Biochemist: The target is a bacterial PadR family transcriptional regulator: MPKGDFLGEFELFVLLALVHLGEDAYGVTIRQEIERRTDRAVAIGAVYATLARLQDKGLVRHAISEPQPIQGGRARKCFTLTPAGDRALAHTTGMLARMMHGWRPRTQPR

The starting design is a 63-residue minibinder: DDDDEEEEIFDAIFDLVERNRDNPDIYNAAAAALDDDDDESAIRIARRVYRRYDPDVYRRLFA

In silico complex, binder last:
């Protein structure tokens, strides 16, 4: 299996953000979800770059939502996982879980 | 607000990249904006790309 078939760390974060957000996943909400969960500053451009790479791999797709007053009246490009994206996420998290088996952090984040 | 404006710019550059996957000159220029770690620098690149390759978007976002 070529090494280029594995998800990078930020690709993994984006796919997991899509899982958490469901139908509400667009650039701003994806950034906010990753920042909320990781306390890591995230650039909007990085999110879109990652989404483009994931789409090129066939792991995500998008559709335009209807404009809503809550969204400022602008249609938004909303992203979801494809079946291949679901499989890639399961594969990567499964490998991570196996590598983490038996490891416990010595301290926890405060 | 600033997040909505930035998102609109990057959403448009995403469309430009997607539309031009088969044109290396346009694709590489648009992808360079997406690959920049600094949003201000990325927006400067995006402005030049739109001015050259998608004047309608340029007028909407930057005029």
């Amino acid at each position: 299996m070529p090494k280029g078939d594995f998800l990078g760390e930020f690709e993994l974060f984006v796919l997991l953000a899509l899982v958490h957000l469901g139908e509400d996943a667009y650039g701003v909400t994806i950034r906010q979800e990753i920042e909320r969960r990781t306390d890591r500053a995230v650039a909007i451009g990085a999110v879109y770059a990652t989404l483009a790479r994931l789409q090129d791999k066939g792991l995500v797709r998008h559709a335009i939502s209807e404009p809503q007053p809550i969204q400022g009246g602008r249609a938004r490009k909303c992203f979801t996982l494809t079946p291949a994206g679901d499989r890639a996420l399961a594969h990567t998290t499964g490998m991570l879980a196996r590598m983490m088996h038996g490891w416990r952090p010595r301290t926890q984040p405060r | 607000d600033d997040d909505d404006e930035e998102e609109e710019i990057f959403d448009a550059i995403f469309d430009l990249v997607e539309r031009n996957r088969d044109n290396p000159d346009i694709y590489n220029a648009a992808a360079a904006a997406l690959d920049d770690d600094d949003d201000e620098s990325a927006i400067r690149i995006a402005r030049r790309v739109y001015r050259r390759y998608d004047p309608d978007v340029y007028r909407r976002l930057f005029a």

Where do they meet?

Structural biologist: The binder's first helix lays F10 and F14 around target Y48, while its acidic residues face target R31, R74, R76 and K77. All the structures and binding changes here are computed, not measured.

Biochemist: How does the first trial, E6→W/D15→Q/R21→N, affect the favourability of binding?

Structural biologist: It is predicted to fall sharply, with no reliable bound pose. Binder D15 and R21 formed salt bridges with target K77 and D56, whereas E6 only grazed target I44. Neutral amides cannot replace those charge pairs, though the bulky tryptophan could also be responsible.

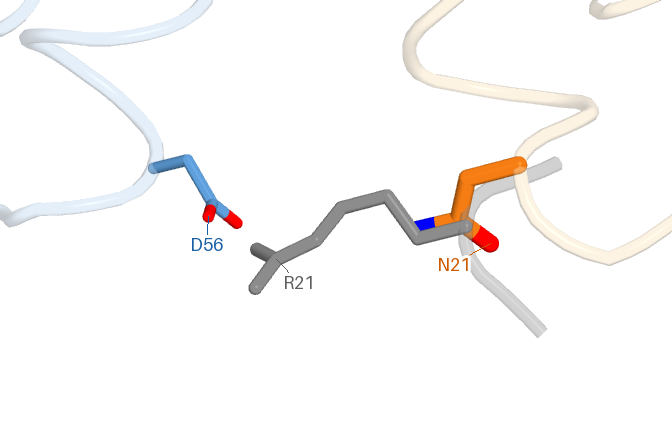
R21→N beside target D56, with the old side chain gray, the new one orange and the target blue. The close-ups each come from a single predicted structure, whose polar contacts are dashed; only those that persist from model to model count as bonds in the text.

Biochemist: Is complex formation favoured or disfavoured by E7→L/F14→E/D35→Q?

Structural biologist: Strongly disfavoured in the model, which cannot place the binder confidently. Binder E7 paired with target R74 and R76, and F14 nestled among target residues including Y48, L51 and F79; D35 barely reached target R53. Putting a hydrocarbon in a polar site and a charge in a greasy one probably suits neither.

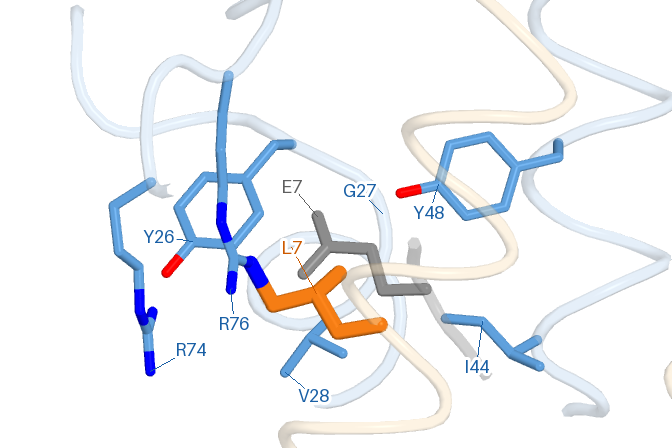
E7→L among target G27, Y48, R74 and R76.

Biochemist: With D4→W/E7→Y/F10→H/F14→T, does the binder become less sticky?

Structural biologist: Yes, far less, by prediction, and no convincing complex emerges. The binder gives up two acids that paired with target R76 and both phenylalanines flanking target Y48. With so much of the first helix altered, no single mutation can be blamed.

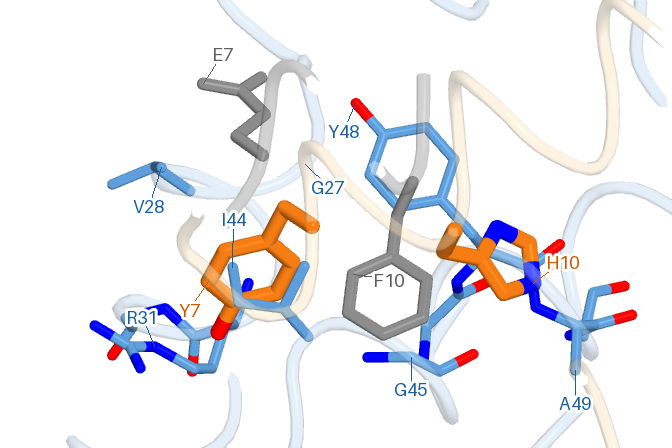
E7→Y/F10→H overlaid on the earlier pose, near target V28, I44, G45 and Y48.

Biochemist: Good or bad for binding: D3→E/R21→K/I45→T?

Structural biologist: Good, the model says, and this becomes the working design. Binder E3 keeps the salt bridge to target R31 and, perhaps through its extra methylene, also reaches V28 and hydrogen-bonds to Q32. In the binder's loop, K21 only brushes target D56, where arginine made a salt bridge. Binder position 45, in the third helix, makes no lasting contact either way.

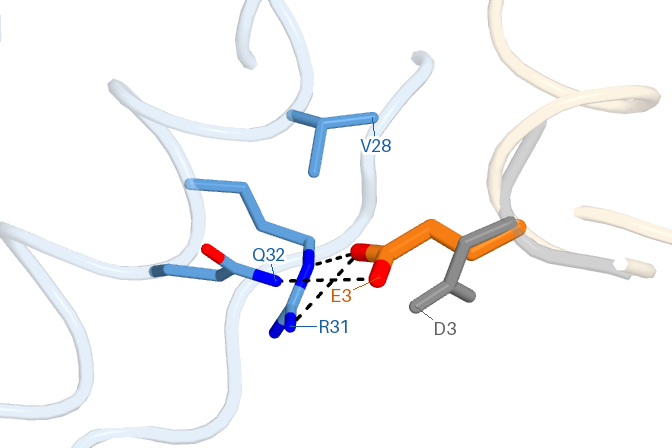
D3→E with target V28, R31 and Q32.

Biochemist: Does D4→Q/E7→W/F10→T make it a weaker binder?

Structural biologist: Yes, it is predicted to be much weaker, without a trustworthy pose. Binder D4 and E7 both paired with target R74 and R76, and E7 also accepted backbone hydrogen bonds from target G27 and V28. Tryptophan cannot mimic that carboxylate, and threonine offers much less packing surface than phenylalanine.

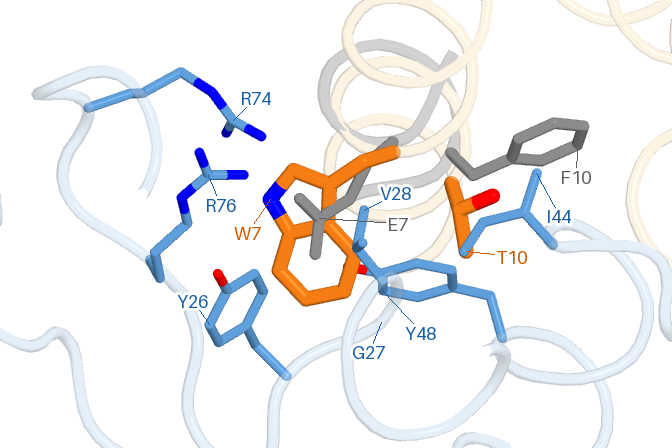
E7→W/F10→T overlaid on the earlier pose, near target V28, Y48, R74 and R76.

Biochemist: Would you keep E6→L/A31→M or drop it?

Structural biologist: Keep it as the working design; predicted binding improves. In the binder's second helix, A31 had no stable contact, but methionine reaches target A52 and R53, and binder D35 gains a salt bridge to R53. Binder position 6 still just skims target I44. That suggests methionine matters more, though it is not tested alone.

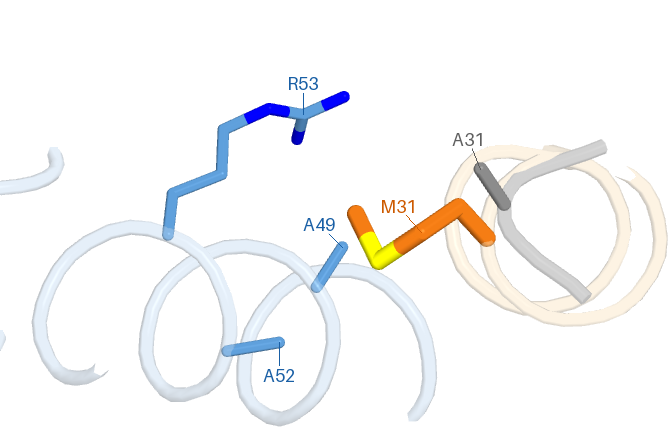
A31→M with target A49, A52 and R53.

Biochemist: What happens to the favourability of binding with V17→A/E18→M/L34→M/Y50→F?

Structural biologist: It goes up in the model, and all four carry forward. Binder M18 trades hydrogen bonds with target Q55 and H62 for packing against A52 and Q55. Binder M34 retains leucine's contacts with target Y48 and A49, adding a backbone-to-backbone hydrogen bond with A46. Flexible nonpolar chains may suit this alanine-rich surface. Binder A17 loses valine's faint contact with target A52, and binder position 50 stays off the interface.

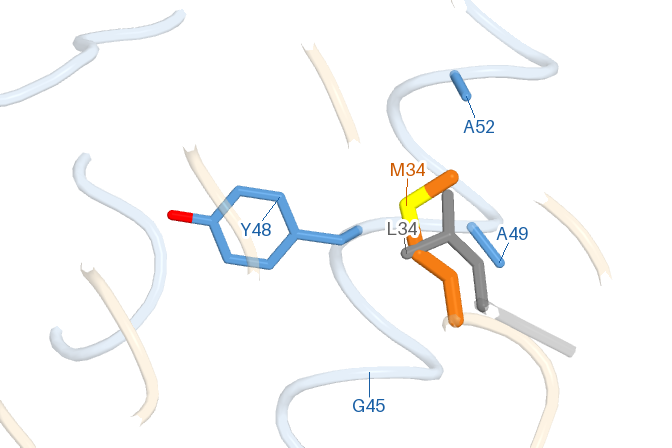
L34→M with target G45, Y48, A49 and A52.

Biochemist: Does K21→T/D36→Y favour or disfavour complex formation?

Structural biologist: Neither; the prediction is about the same, so the working design stands. Binder K21, by now bridging to target D56, loses that pairing as threonine, while Y36, in another loop, gains only a glancing contact with target A43. That salt bridge therefore looks dispensable.

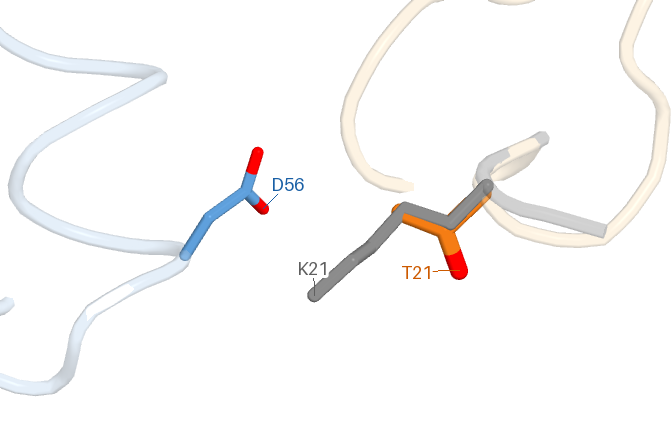
K21→T beside target D56.

Biochemist: Is the binder less sticky with F10→I/Y27→I?

Structural biologist: Yes, much less, according to the model. Binder F10 covered target I44, G45 and Y48, but isoleucine reaches only Y48. A flat ring may fit better over the surface that glycine leaves open. However, the binder's second helix also loses the hydrogen bond from Y27 to target D56.

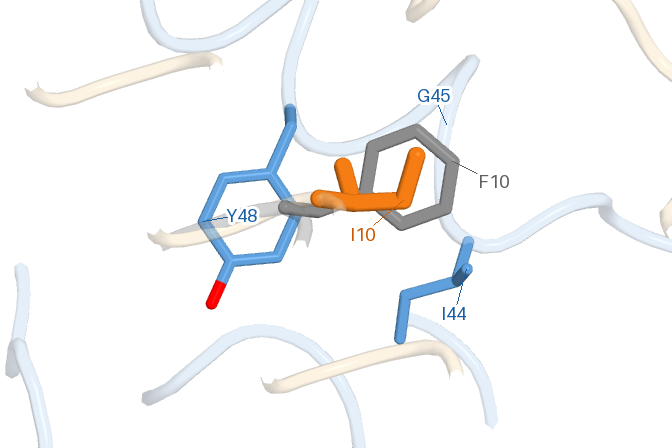
F10→I with target I44, G45 and Y48.

Biochemist: Is F10→R/D11→E/D37→R good or bad for binding?

Structural biologist: Very bad, as predicted. Binder R10 misses target G45, E11 loses aspartate's hydrogen bond and packing with target Y48, and R37 gives up a slight touch on target A43. Adding two positive charges near such a basic site may also hurt.

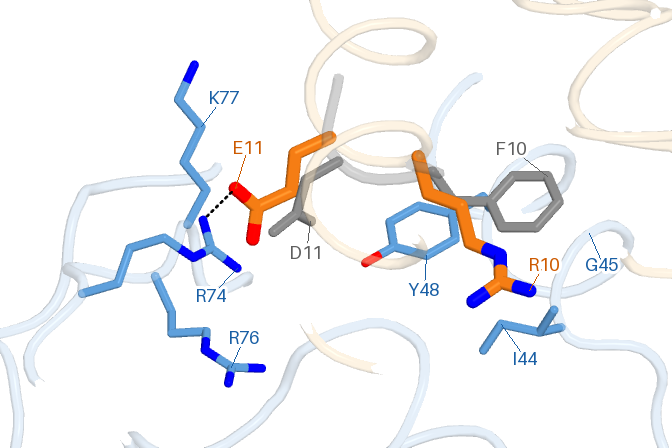
F10→R/D11→E with target I44, Y48, R74 and K77.

Biochemist: Might D15→E/D25→E/V57→S weaken the binder?

Structural biologist: It is predicted to be stronger, in fact, and becomes the working design. Binder E15 keeps the salt bridge to target K77 and now also lies against that lysine, plausibly thanks to its longer chain. Binder positions 25 and 57 make no persistent contact before or after. Elsewhere, binder D39 engages target R31 and the I44 backbone, so the gain may be shared.

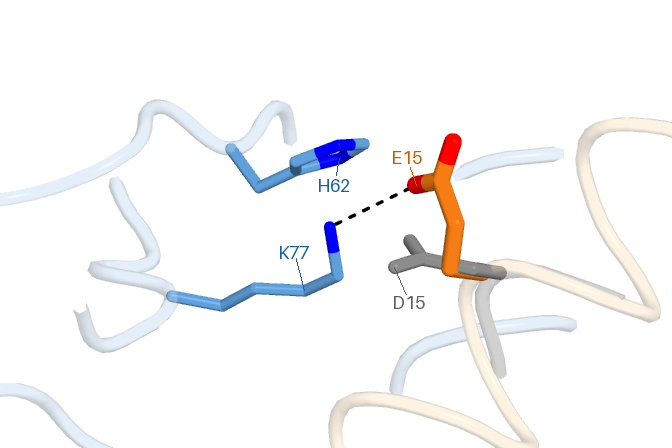
D15→E with target H62 and K77.

Biochemist: Keep or drop L6→E/K21→R/M34→L/D35→K?

Structural biologist: Drop it; computed binding suffers badly. The first three mutations restore starting residues with little change in their contacts. D35→K breaks the salt bridge to target R53 and brings a like charge nearby, making it the likeliest cause, though not a proven one.

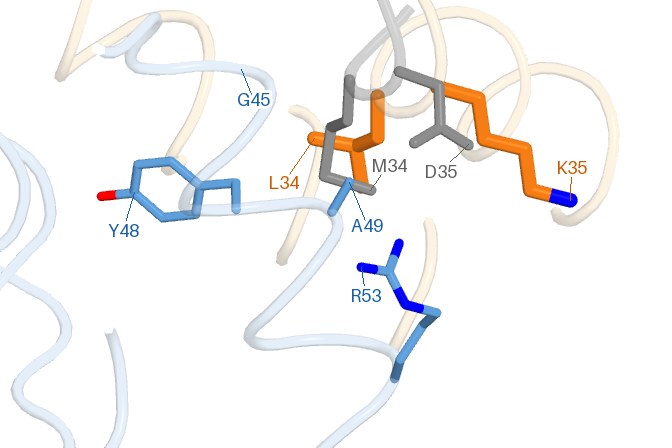
M34→L/D35→K with target Y48, A49 and R53.

Biochemist: How does binding favourability respond to E3→N/F10→T/Y27→N?

Structural biologist: It drops steeply in the prediction, leaving the pose uncertain. Binder E3 and Y27 hydrogen-bonded to target Q32 and D56, and F10 rested on the I44–G45–Y48 patch. All three replacements are shorter and may fail to span those gaps.

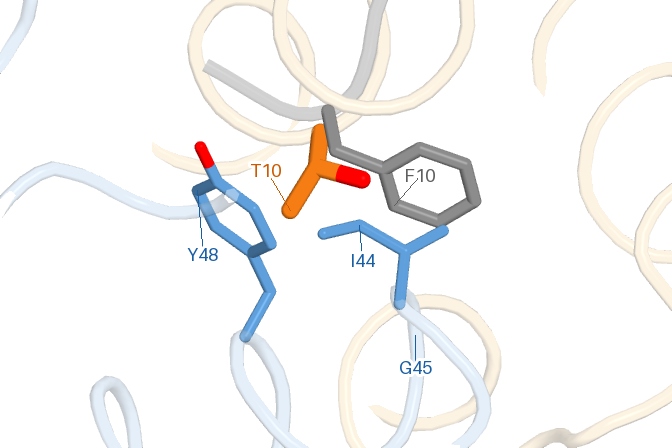
F10→T overlaid on the earlier pose, near target I44, G45 and Y48.

Biochemist: Is the complex favoured or disfavoured by F10→L/D11→Q/K21→I/Y27→W?

Structural biologist: Heavily disfavoured, the model says. Binder L10 touches the same residues as phenylalanine, and Q11 keeps aspartate's hydrogen bonds but loses its salt bridge to target R74. Binder I21 and W27 give up both polar links to target D56, with W27 resting on A52 instead. Lost polar pairing could explain this, though leucine may also fit less snugly.

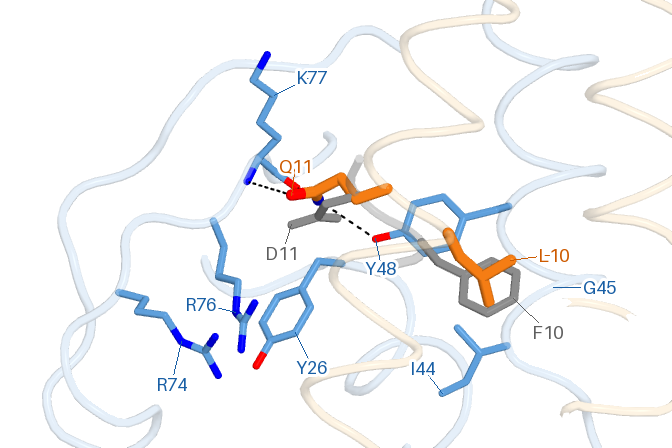
F10→L/D11→Q with target I44, Y48, R74 and K77.

Biochemist: Does E7→D/F10→Y/D11→E reduce stickiness?

Structural biologist: Yes, the binder is expected to be less sticky. Its D7 still pairs with target R74 and R76, and Y10 keeps phenylalanine's contacts. Binder E11 retains the bridge to target R74 but loses the Y48 hydrogen bond and K77 packing. Since every charge is conserved, geometry may be what matters.

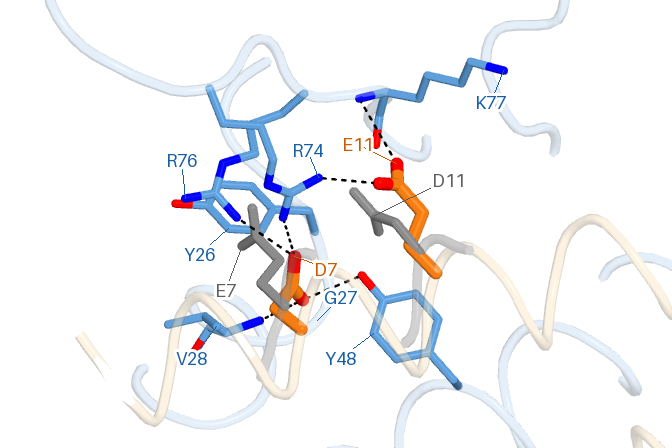
E7→D/D11→E with target Y48, R74, R76 and K77.

Biochemist: Good or bad: F10→T/D11→A/M34→S?

Structural biologist: Very bad for predicted binding. Binder T10 no longer covers target G45, A11 keeps only packing against target Y48, and S34 loses Y48 despite gaining a backbone hydrogen bond to target A46. Shrinking all three probably loosens the grip around that tyrosine.

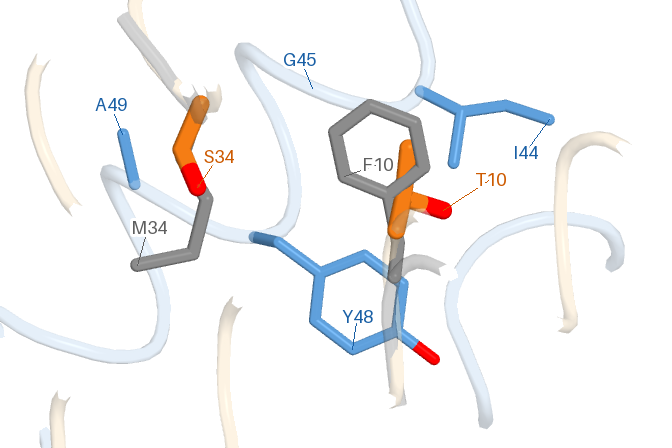
F10→T/M34→S with target I44, G45, Y48 and A49.

Biochemist: Is the E3→D/D4→L variant a weaker binder?

Structural biologist: It is roughly equivalent in the model, and is not carried forward. Binder D3 preserves the contacts with target V28 and Q32. Binder L4 abandons aspartate's salt bridge to target R74 and merely brushes Q71 and R76, so that charge near the helix tip seems to add little.

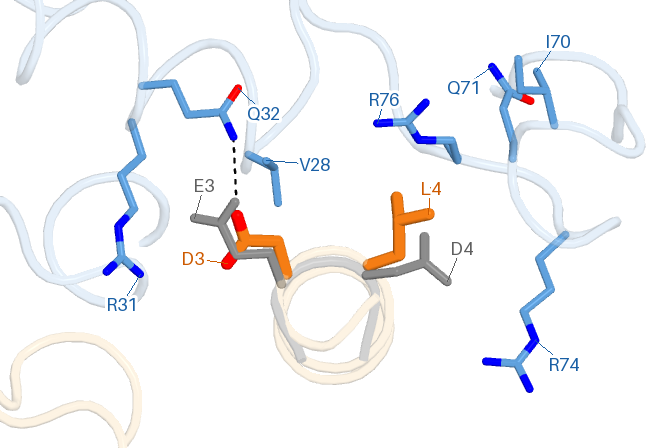
E3→D/D4→L with target V28, Q32, Q71, R74 and R76.

Biochemist: Would you keep E7→S/D11→E/D36→Q?

Structural biologist: Drop it; modelled binding suffers. Binder S7 offers just a hydrogen bond to target R76, where glutamate bridged R74 and R76. Binder E11 still leans on target Y48 but loses aspartate's polar contacts, and Q36 loses a marginal contact with target A43. The thinner charge network is the probable cause.

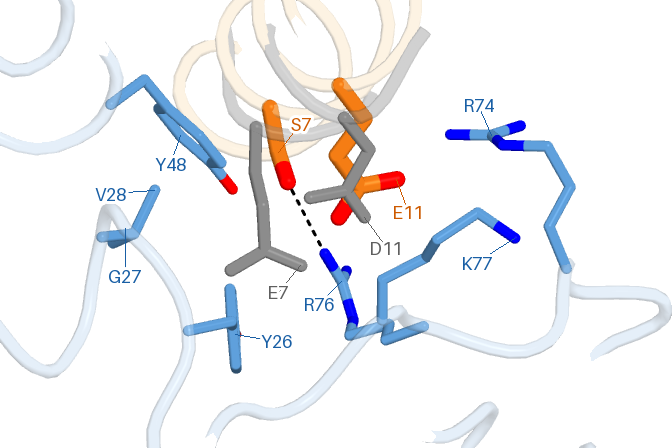
E7→S/D11→E with target Y48, R74, R76 and K77.

Biochemist: Which design comes out best overall?

Structural biologist: The one carrying D3→E/E6→L/D15→E/V17→A/E18→M/R21→K/D25→E/A31→M/L34→M/I45→T/Y50→F/V57→S. It has a confidently modelled interface and is predicted to bind far better than the start.

Its sequence is: DDEDELEEIFDAIFELAMRNKDNPEIYNAAMAAMDDDDDESAIRTARRVFRRYDPDSYRRLFA

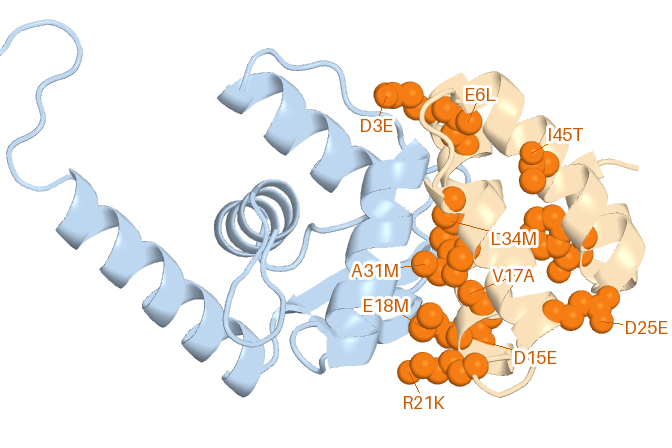
The final complex, with the target pale blue, the binder pale orange and side chains that differ from the start as orange spheres.

Biochemist: So what does this target want from a binder?

Structural biologist: The predictions favour phenylalanines at binder positions 10 and 14, flanking target Y48, and methionines at 18, 31 and 34 along the target's A49–A52 face. Around that core they favour acids: binder E7 for target R74 and R76, the short D11 for Y48 and R74, E15 for K77, D35 for R53 and D39 for R31. Binder Y27 supplies a hydrogen bond to target D56, while the salt bridges from binder positions 4 and 21 appear optional.

They argue against replacing either phenylalanine, neutralising or resizing the acids at 7 and 11, or adding positive charge opposite the target's arginines. Because the mutations come in groups, each of these preferences remains an inference.